Antibody side chains at a methionine-rich site on an SCP2 domain

A surface of flexible, greasy side chains gives a binder plenty to bury but few polar groups to fix its orientation. The site studied here, on an SCP2 sterol-binding domain-containing protein from Marivivens, posed this problem: helices rich in methionine and aliphatic residues lay beside loops bearing lysine and asparagine. All structures and outcomes were predictions, and none was tested by experiment.

Target sequence: MTFEDNVAIIRKGTERASLSDTLKFDCGDDGCIVLGPEGVATADAPADCTIRISTDNLSKLLHGKLNPMTGVMMGKLKVSGNPAVAMKLGQLISQSL

Starting antibody Fv: VH: EVQLVESGGGLVQPGGSLRLSCAASGFSIFRTEMHWVRQAPGKGLEWVASINTYFLTKSYADSVKGRFTISADTSKNTAYLQMNSLRAEDTAVYYCARGEAVRGPGGYGIIVFAYWGQGTLVTVSS VL: DIQMTQSPSSLSASVGDRVTITCRASQSIGNGLAWYQQKPGKAPKLLIYSGDKLHSGVPSRFSGSRSGTDFTLTISSLQPEDFATYYCQQGDSDENIFTFGQGTKVEIK

This is the structural model for those sequences.
Amino acid sequence: MTFEDNVAIIRKGTERASLSDTLKFDCGDDGCIVLGPEGVATADAPADCTIRISTDNLSKLLHGKLNPMTGVMMGKLKVSGNPAVAMKLGQLISQSL
Amino acid sequence: EVQLVESGGGLVQPGGSLRLSCAASGFSIFRTEMHWVRQAPGKGLEWVASINTYFLTKSYADSVKGRFTISADTSKNTAYLQMNSLRAEDTAVYYCARGEAVRGPGGYGIIVFAYWGQGTLVTVSS
Amino acid sequence: DIQMTQSPSSLSASVGDRVTITCRASQSIGNGLAWYQQKPGKAPKLLIYSGDKLHSGVPSRFSGSRSGTDFTLTISSLQPEDFATYYCQQGDSDENIFTFGQGTKVEIK
């Protein structure tokens, strides 16, 4: 899965709702995905919650193939900021998939 | 004390639907992982589904994909299993369990089930 | 998917015997295996995690070991309360799918 494939999944998963908080996926050299009240953008901007994750691991997470608890334990993702923001997003994406 | 209590089991005809509940006490299901594991009469354990409330990640066994939906309501401290298009093969005791992430030597992580409910029986029969 | 092949499917033993149960993973899982005990009409009880770590409150007569993809649960001196069915379990964190072995029933001889 490409970085652009992940952006498309996130856009589809959030198209029916708006967020009051901001969430960032920081995929390192591949770029950043920021979700918030203004929709989805591919810019590195501050967010209320940041998930540092590789492009491949983000794809697995979005498809339910990466376990978040062992993923954090094994360093496959790192969560900073307000983790309740991540839960709200996961609920929206889960409904669309 | 951590407790999990399943409810909602019963007798249902093939093609029918049933909703199971797993009420948790002694901990919050917020930022945990809840699982359903079933056991057909006289048979072994079969994992069915999971939901992680940290990122609301869901996973299903192939045998139930498209028919079962796991969910959680953190305000009620309860996980659910919606079972549709039930088949005779779905007859089992359904346990809920809390998943725990543990780390082994060499950095491998695994989910284990240290806390289980008593189970609720689902019978799918004409 | 990773299959867990457990052997034997059943065994008969006497109090005081050394009992060995094996579980083979169809591919490498590192130490990512747990063992459970289940008595009739009861939920499973965690015994061993991470291949060889005893869960809290589990008697030291229980032990786990690994050789490659082969995992072993050993009961060094079988006690009356150990007559039960034993299951191995793995969780593939890269696939977020969990599988159990088919079980080993330990019966009184």
């Amino acid at each position: 899965m490409t970085f652009e494939d992940n952006v498309a999944i996130i856009r589809k998963g959030t198209e029916r709702a708006s967020l009051s908080d901001t969430l960032k996926f920081d995929c390192g050299d591949d770029g950043c995905i920021v979700l918030g009240p203004e929709g989805v953008a591919t810019a590195d901007a501050p967010a209320d919650c940041t998930i540092r994750i590789s492009t491949d691991n983000l794809s697995k997470l979005l498809h339910g193939k990466l376990n978040p608890m062992t993923g954090v334990m094994m360093g496959k993702l790192k969560v900073s900021g307000n983790p309740a923001v991540a839960m709200k997003l996961g609920q929206l994406i889960s409904q669309s998939l | 004390e951590v407790q999990l209590v399943e409810s909602g089991g019963g007798l249902v005809q093939p093609g029918g639907s049933l909703r199971l509940s797993c009420a948790a006490s002694g901990f919050s299901i917020f930022r945990t992982e809840m699982h359903w594991v079933r056991q057909a009469p006289g048979k072994g354990l079969e994992w069915v589904a999971s939901i992680n409330t940290y990122f609301l990640t869901k996973s299903y066994a192939d045998s139930v994909k498209g028919r079962f939906t796991i969910s959680a309501d953190t305000s009620k401290n309860t996980a659910y299993l919606q079972m549709n298009s039930l088949r005779a093969e779905d007859t089992a005791v359904y346990y809920c369990a809390r998943g725990e992430a543990v780390r082994g030597p060499g950095g491998y992580g695994i989910i284990v089930f240290a806390y289980w409910g008593q189970g609720t029986l689902v019978t799918v029969s004409s | 998917d990773i299959q867990m092949t457990q052997s034997p499917s059943s065994l008969s033993a006497s109090v005081g015997d050394r009992v060995t149960i094996t579980c083979r993973a169809s591919q490498s899982i590192g130490n990512g295996l747990a063992w459970y005990q289940q008595k009739p009409g009861k939920a499973p009880k965690l015994l061993i995690y991470s291949g060889d770590k005893l869960h809290s409150g589990v008697p030291s007569r229980f032990s786990g070991s690994r050789s490659g993809t082969d995992f072993t649960l050993t009961i060094s001196s079988l006690q009356p309360e150990d007559f039960a069915t034993y299951y191995c379990q793995q969780g593939d964190s890269d696939e977020n799918i969990f599988t159990f072995g088919q079980g080993t029933k330990v019966e009184i001889k």

Residues were numbered sequentially along each chain, without an antibody numbering scheme. Each candidate was made from the best design so far, the parent, and compared with it.

The first candidate combined heavy-chain p.Tyr54Pro and p.Glu100Pro and was computed to be strongly unfavorable. In the parent, Tyr54 of CDR-H2 lay against target Val79 and Pro83, while Glu100 of CDR-H3 grazed target Met69. The candidate had no reliable binding mode. Proline restricts the backbone and may have distorted either loop.

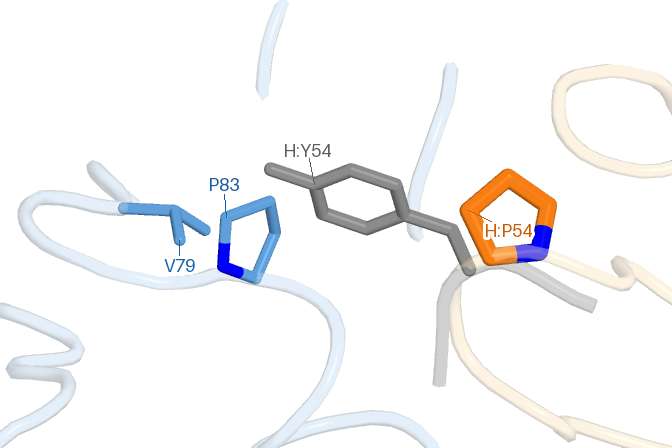
Heavy-chain p.Tyr54Pro overlaid on the parent's pose near target Val79 and Pro83, with the old side chain gray, the new one orange and target residues blue. Each close-up shows one of several predicted models, with close polar atoms joined by dashes; the text counts only contacts that most of the models share.

Heavy-chain p.Phe55Tyr was expected to hurt considerably. The CDR-H2 phenylalanine had nestled among target Ile51, Pro68, Ala86 and Leu89. Tyrosine kept Pro68 and reached Val79 but lost the rest. Its hydroxyl probably suited this nonpolar pocket poorly, since burying a polar group without a partner is costly.

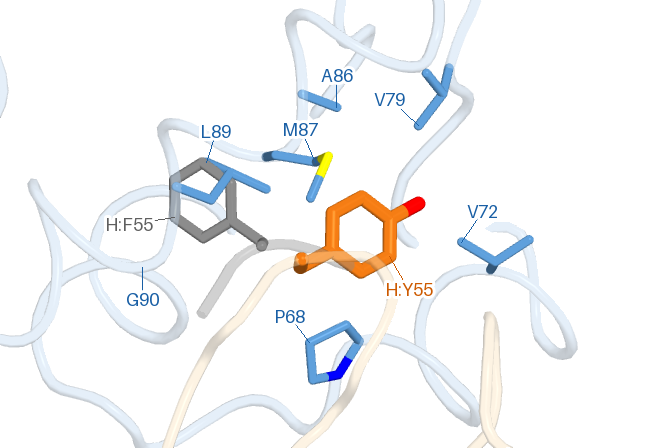
Heavy-chain p.Phe55Tyr among target Pro68, Val79, Ala86 and Leu89.

Pairing heavy-chain p.Arg31Gly with p.Tyr108Lys was computed to be unfavorable. Glycine gave up the packing of CDR-H1 Arg31 on target Pro83, while lysine at 108 in CDR-H3, like tyrosine, only brushed target Met74. Heavy-chain Ile111 also left target Met69, although light-chain Ser93 gained contact with target Asn67 and Thr70. The lost packing may have outweighed that gain.

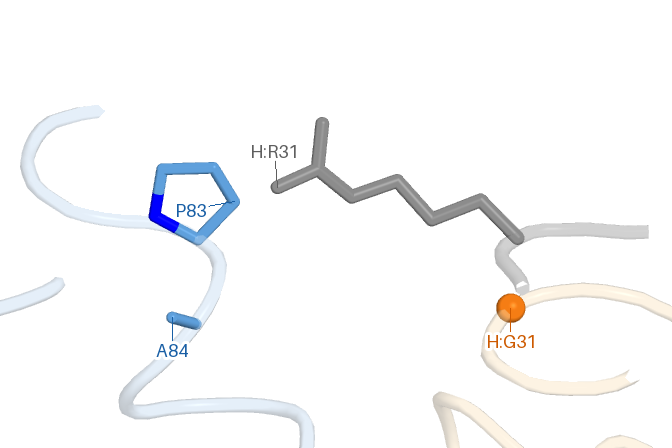
Heavy-chain p.Arg31Gly beside target Pro83 and Ala84.

A candidate with heavy-chain p.Gly109Ile and light-chain p.Asn96Tyr and p.Phe98Ser was expected to hurt badly. In CDR-H3, isoleucine pressed on target Thr70, Met73 and Met74, which glycine had only skimmed. In CDR-L3, Tyr96 traded a hydrogen bond with target Asn67 for one with the target Leu66 backbone, and Ser98 lost a faint contact with Asn67. The pose shifted, and heavy-chain Tyr54, Ala101 and Arg103 each lost packing, suggesting that the added bulk displaced the antibody.

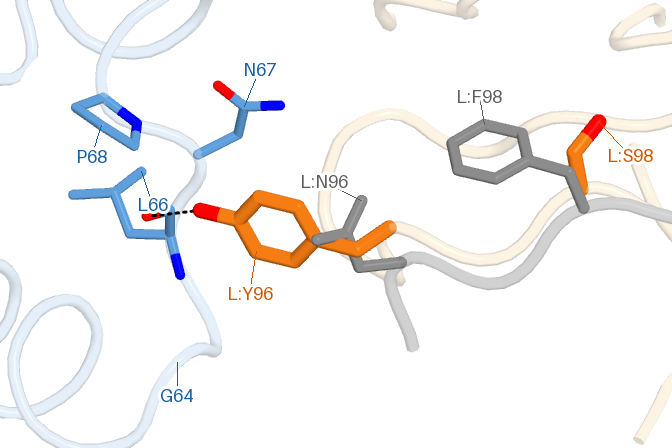
Light-chain p.Asn96Tyr and p.Phe98Ser near target Leu66 and Asn67, with the parent overlaid on the candidate's pose.

Heavy-chain p.Arg103Trp with light-chain p.Asp94Trp was computed to be highly unfavorable. Arg103 in CDR-H3 had rested on target Met73 and hydrogen-bonded to its backbone, and Asp94 in CDR-L3 had formed a salt bridge with target Lys76. No dependable pose emerged. Bulky, uncharged indoles were presumably poor substitutes at one or both positions.

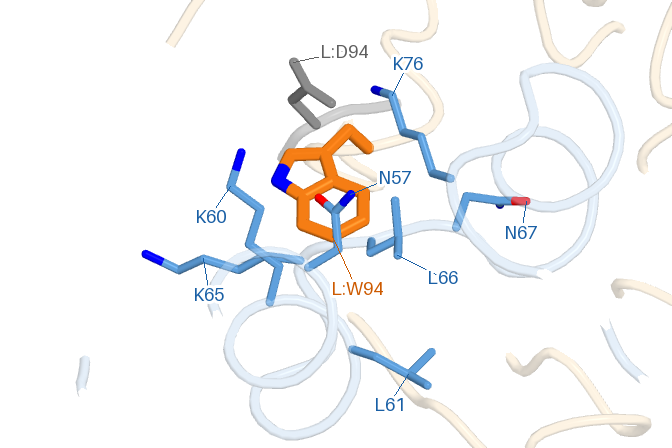
Light-chain p.Asp94Trp overlaid on the parent's pose near target Lys65, Asn67 and Lys76.

For heavy-chain p.Glu33Trp plus p.Arg103Leu, the computed effect was also very unfavorable. Glu33 in CDR-H1 had hydrogen-bonded to target Asn67 and lain against Met69, and a leucine side chain could not reproduce the bond from Arg103 to the target Met73 backbone. The complex could not be modelled with confidence, perhaps because these polar links had helped orient it.

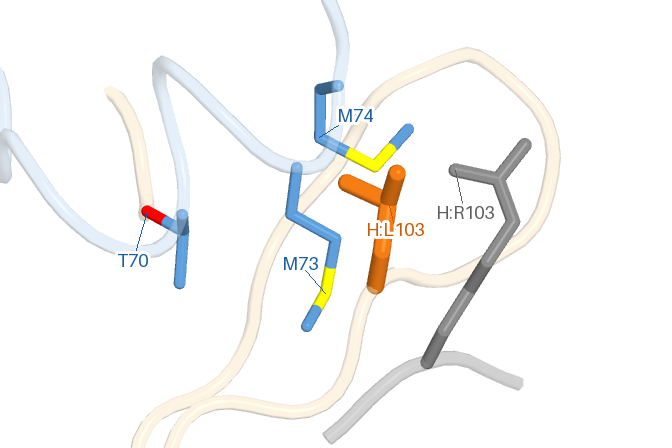
Heavy-chain p.Arg103Leu overlaid on the parent's pose near target Thr70, Met73 and Met74.

On its own, heavy-chain p.Tyr108Ser was expected to help, and this candidate became the parent. Tyrosine had only brushed target Met74, and serine lightly touched Met74 and Lys76. Elsewhere, heavy-chain Tyr54 moved from target Val79 and Pro83 to Pro68 and Met69, heavy-chain Phe30 gained target Ala84, and heavy-chain Ile111 left target Asn67. The local contacts did not explain the gain, though a smaller residue may have let the loops resettle.

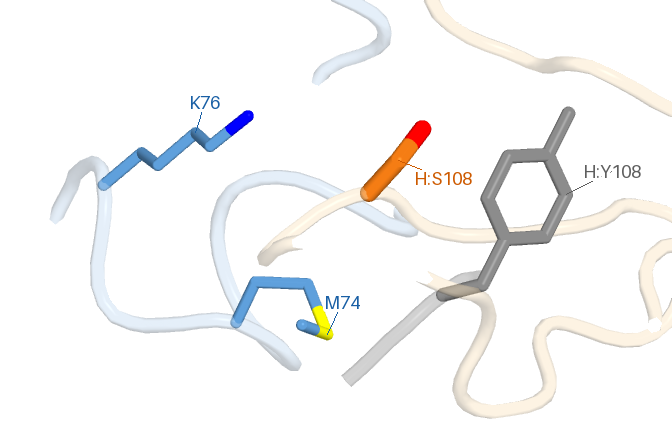
Heavy-chain p.Tyr108Ser near target Met74 and Lys76, with the earlier binder overlaid on the candidate's pose.

Together, heavy-chain p.Leu56Lys and p.Val102Pro and light-chain p.Asp94Val were expected to hurt severely. In the parent, Leu56 packed against target Met87, Val102 grazed target Met73, and Asp94 paired with target Lys76. The candidate found no settled pose. A new charge beside methionine, a constrained CDR-H3 or the missing salt bridge could each have contributed.

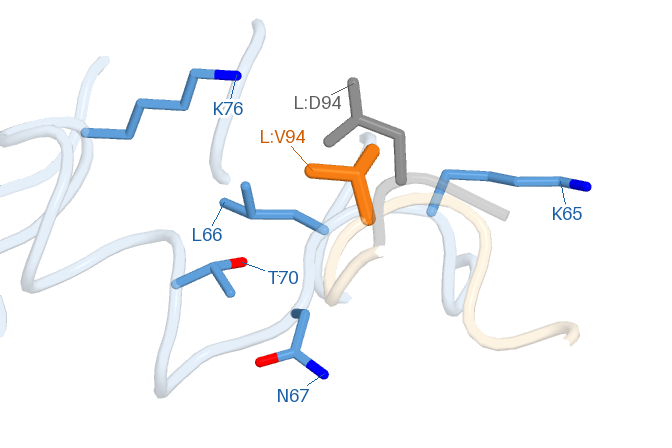
Light-chain p.Asp94Val overlaid on the parent's pose near target Lys65, Asn67 and Lys76.

Light-chain p.Ser93Leu was computed to be unfavorable. This CDR-L3 serine had fitted against target Asn67 and Thr70, hydrogen-bonding to the latter. Leucine reached target Met74 instead, and heavy-chain Tyr54 lost target Pro68 and Met69. The new nonpolar contacts apparently did not repay the loss of a small, well-placed hydroxyl.

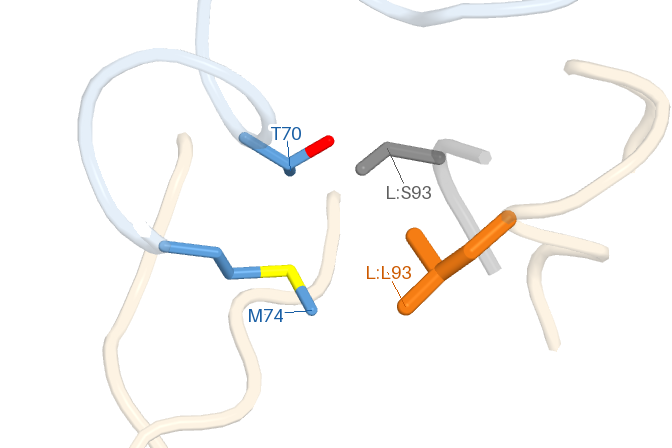
Light-chain p.Ser93Leu near target Thr70 and Met74, with the parent overlaid on the candidate's pose.

A strongly unfavorable result was computed for heavy-chain p.Gly99Asn. Glycine, at the base of CDR-H3, had scarcely met target Met69, whereas asparagine packed against it. The contacts alone did not account for the penalty; the position may have needed glycine's small size or backbone freedom.

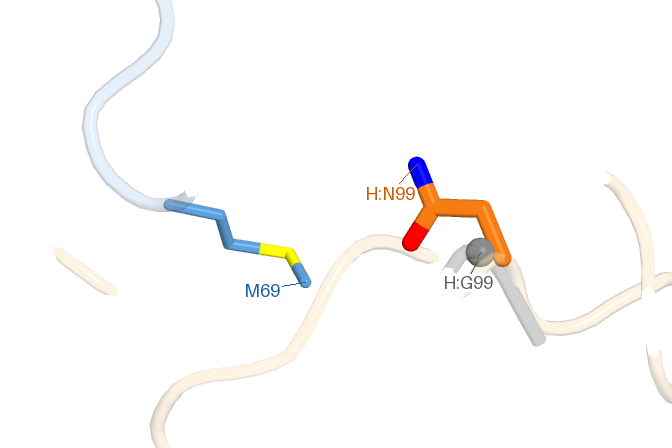
Heavy-chain p.Gly99Asn beside target Met69.

Light-chain p.Ser93Phe was expected to hurt. The ring lay on target Thr70 and Met74 but could not supply serine's hydrogen bond. Heavy-chain Phe55 also rearranged, gaining target Phe25 while losing Pro68, Leu77 and a backbone hydrogen bond with Gly90. As with leucine, a larger nonpolar group here seemed to disturb the fit as far away as CDR-H2.

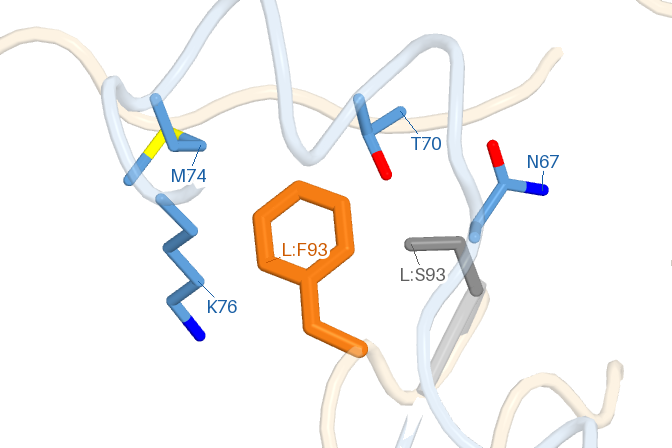
Light-chain p.Ser93Phe near target Asn67, Thr70 and Met74.

The combination of heavy-chain p.Arg103Ala with light-chain p.His55Gln and p.Ser93Asp was computed to be unfavorable. Alanine lost arginine's packing on target Met74 and just reached Met73. Light-chain position 55, in CDR-L2, had no lasting target contact before or after. Aspartate only skimmed target Asn67, Thr70 and their neighbors, without serine's hydrogen bond, and heavy-chain Phe55 lost its bond to target Gly90. Looser contact at either 103 or 93 could have been responsible.

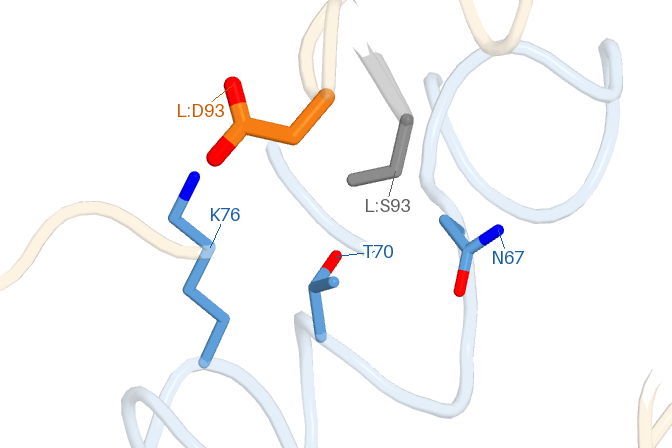
Light-chain p.Ser93Asp near target Asn67, Thr70 and Lys76.

The single swap heavy-chain p.Phe55Lys was expected to hurt greatly. In this parent, the ring sat among target Ile51, Leu61, Pro68, Leu77, Ala86 and Leu89, with its backbone bonded to that of target Gly90. Lysine left no credible pose. As with tyrosine, the pocket appeared to reject a polar tip.

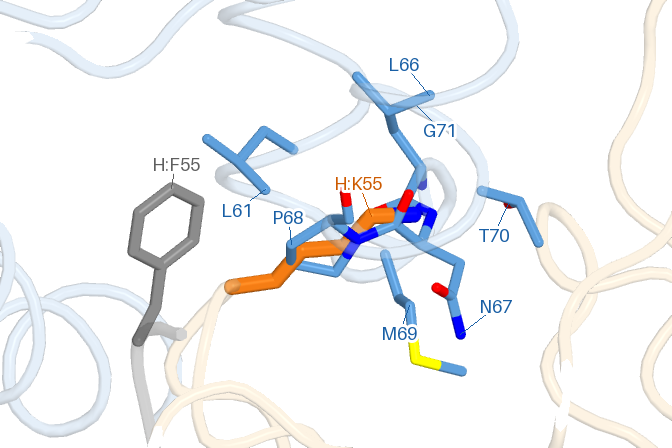
Heavy-chain p.Phe55Lys overlaid on the parent's pose near target Leu61, Leu66 and Pro68.

Heavy-chain p.Arg31Ile and p.Thr57Pro were jointly computed to be very unfavorable. Isoleucine preserved the packing on target Pro83, but proline lost threonine's light touch on target Pro68 and Gly90. Nearby in CDR-H2, Tyr54 left target Met69, Leu56 left target Met87, and Phe55 lost its bond to target Gly90. This pattern suggested that proline bent the loop, although the swaps were not tested separately.

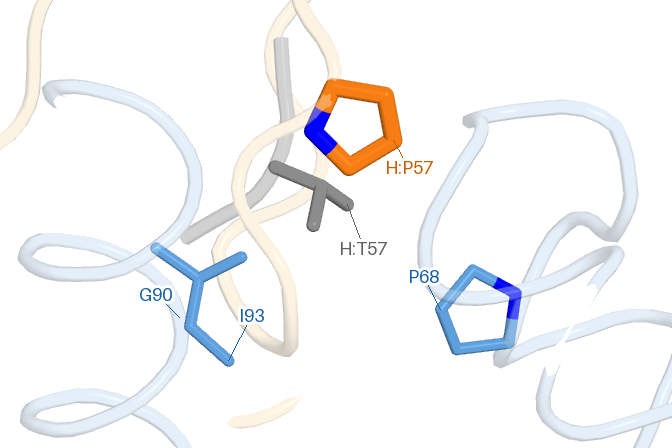
Heavy-chain p.Thr57Pro near target Pro68, Gly90 and Ile93.

With heavy-chain p.Ala101Gln, the computed change was sharply unfavorable. The CDR-H3 alanine had tucked its methyl group against target Met69, Thr70 and Met73, and the glutamine candidate could not be placed reliably. The space was probably too tight for a longer, polar side chain.

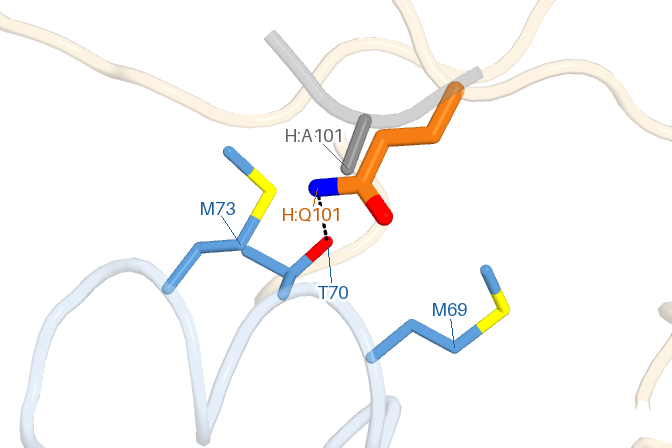
Heavy-chain p.Ala101Gln beside target Met69, Thr70 and Met73.

Heavy-chain p.Asn52Phe with p.Leu56Asn was computed to be favorable, and both CDR-H2 swaps passed into the new parent. Phenylalanine kept asparagine's contact with target Pro68 and added Met69, while Asn56 only grazed target Met87, on which leucine had packed. Heavy-chain Tyr54 returned to target Val79 and Pro83 and heavy-chain Phe55 gained target Val72, although heavy-chain Phe30 lost target Pro83, Ala84 and Met87. Aromatic rings pack well against proline and methionine, which offered a plausible explanation, but neither swap was isolated.

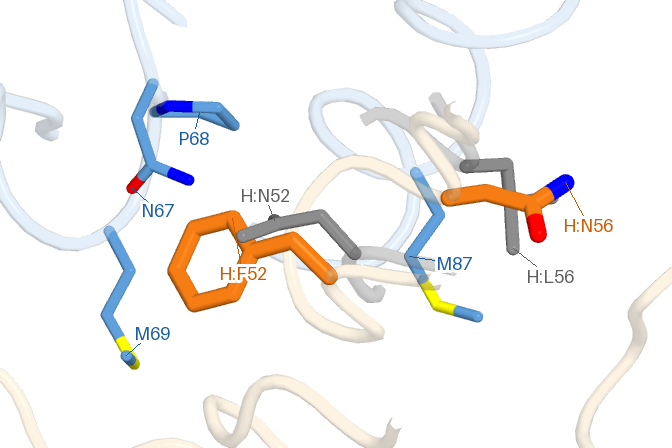
Heavy-chain p.Asn52Phe and p.Leu56Asn near target Pro68, Met69 and Met87.

Heavy-chain p.Tyr54Leu, p.Phe55Leu and p.Thr57Tyr together were expected to help, and all were kept. Leu54 held target Val79 but released Pro83, which heavy-chain Phe30 regained. Leu55 touched less of the pocket than phenylalanine had, yet retained target Ala86, Leu89 and the backbone bond with Gly90. Where threonine had made only glancing contact, Tyr57 packed against target Leu61, Pro68 and Ile93 and hydrogen-bonded to the Leu61 backbone. Heavy-chain Asn56 also settled onto target Met87. The loop seemed to spread its packing more widely while keeping the pocket nonpolar, though no one swap could be credited.

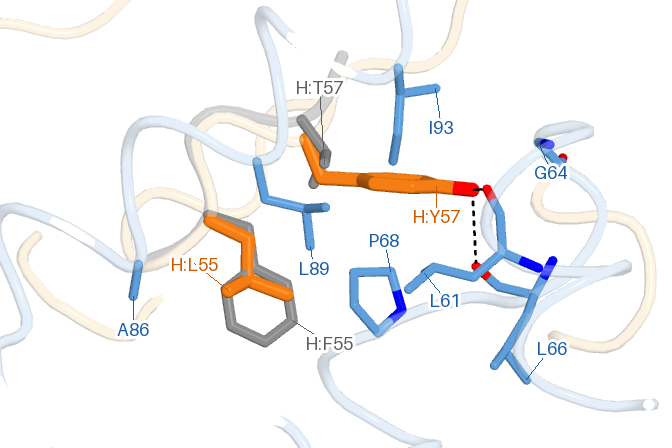
Heavy-chain p.Phe55Leu and p.Thr57Tyr among target Leu61, Pro68, Ala86, Leu89 and Ile93.

This candidate was the best overall, with a confidently modelled interface computed to be far more favorable than the starting one. It carried heavy-chain p.Asn52Phe, p.Tyr54Leu, p.Phe55Leu, p.Leu56Asn, p.Thr57Tyr and p.Tyr108Ser, with the light chain unchanged.

Final antibody Fv: VH: EVQLVESGGGLVQPGGSLRLSCAASGFSIFRTEMHWVRQAPGKGLEWVASIFTLLNYKSYADSVKGRFTISADTSKNTAYLQMNSLRAEDTAVYYCARGEAVRGPGGSGIIVFAYWGQGTLVTVSS VL: DIQMTQSPSSLSASVGDRVTITCRASQSIGNGLAWYQQKPGKAPKLLIYSGDKLHSGVPSRFSGSRSGTDFTLTISSLQPEDFATYYCQQGDSDENIFTFGQGTKVEIK

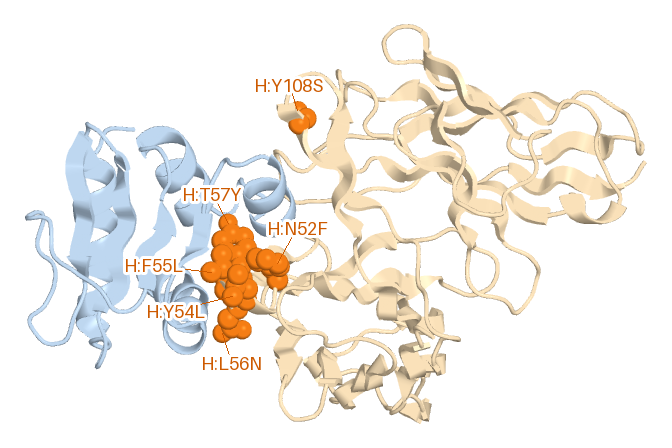
The final complex, with the target pale blue, the binder pale orange and the side chains that differ from the start as orange spheres.

The predictions favored a largely hydrophobic CDR-H2 at this site: a wholly nonpolar side chain at heavy-chain 55 against target Ala86 and Leu89, a backbone free to bond with target Gly90, and, in combination, rings at heavy-chain 52 and 57 over target Pro68, Met69, Leu61 and Ile93. In CDR-H3 they favored small residues at heavy-chain 99, 101 and 108, and the best design kept Arg103 along target Met73 and Met74. Polar partners served the rest, with heavy-chain Glu33 and light-chain Asn96 bonded to target Asn67, light-chain Ser93 bonded to target Thr70, and light-chain Glu95 paired with target Lys65. The predictions argued against a hydroxyl or charge at heavy-chain 55, larger residues at heavy-chain 99 and 101, and bulky nonpolar groups at light-chain 93. Less certainly, because those swaps came in groups, they also argued against putting proline into CDR-H2 or CDR-H3 and against trading hydrogen bonds or salt bridges for hydrophobic bulk.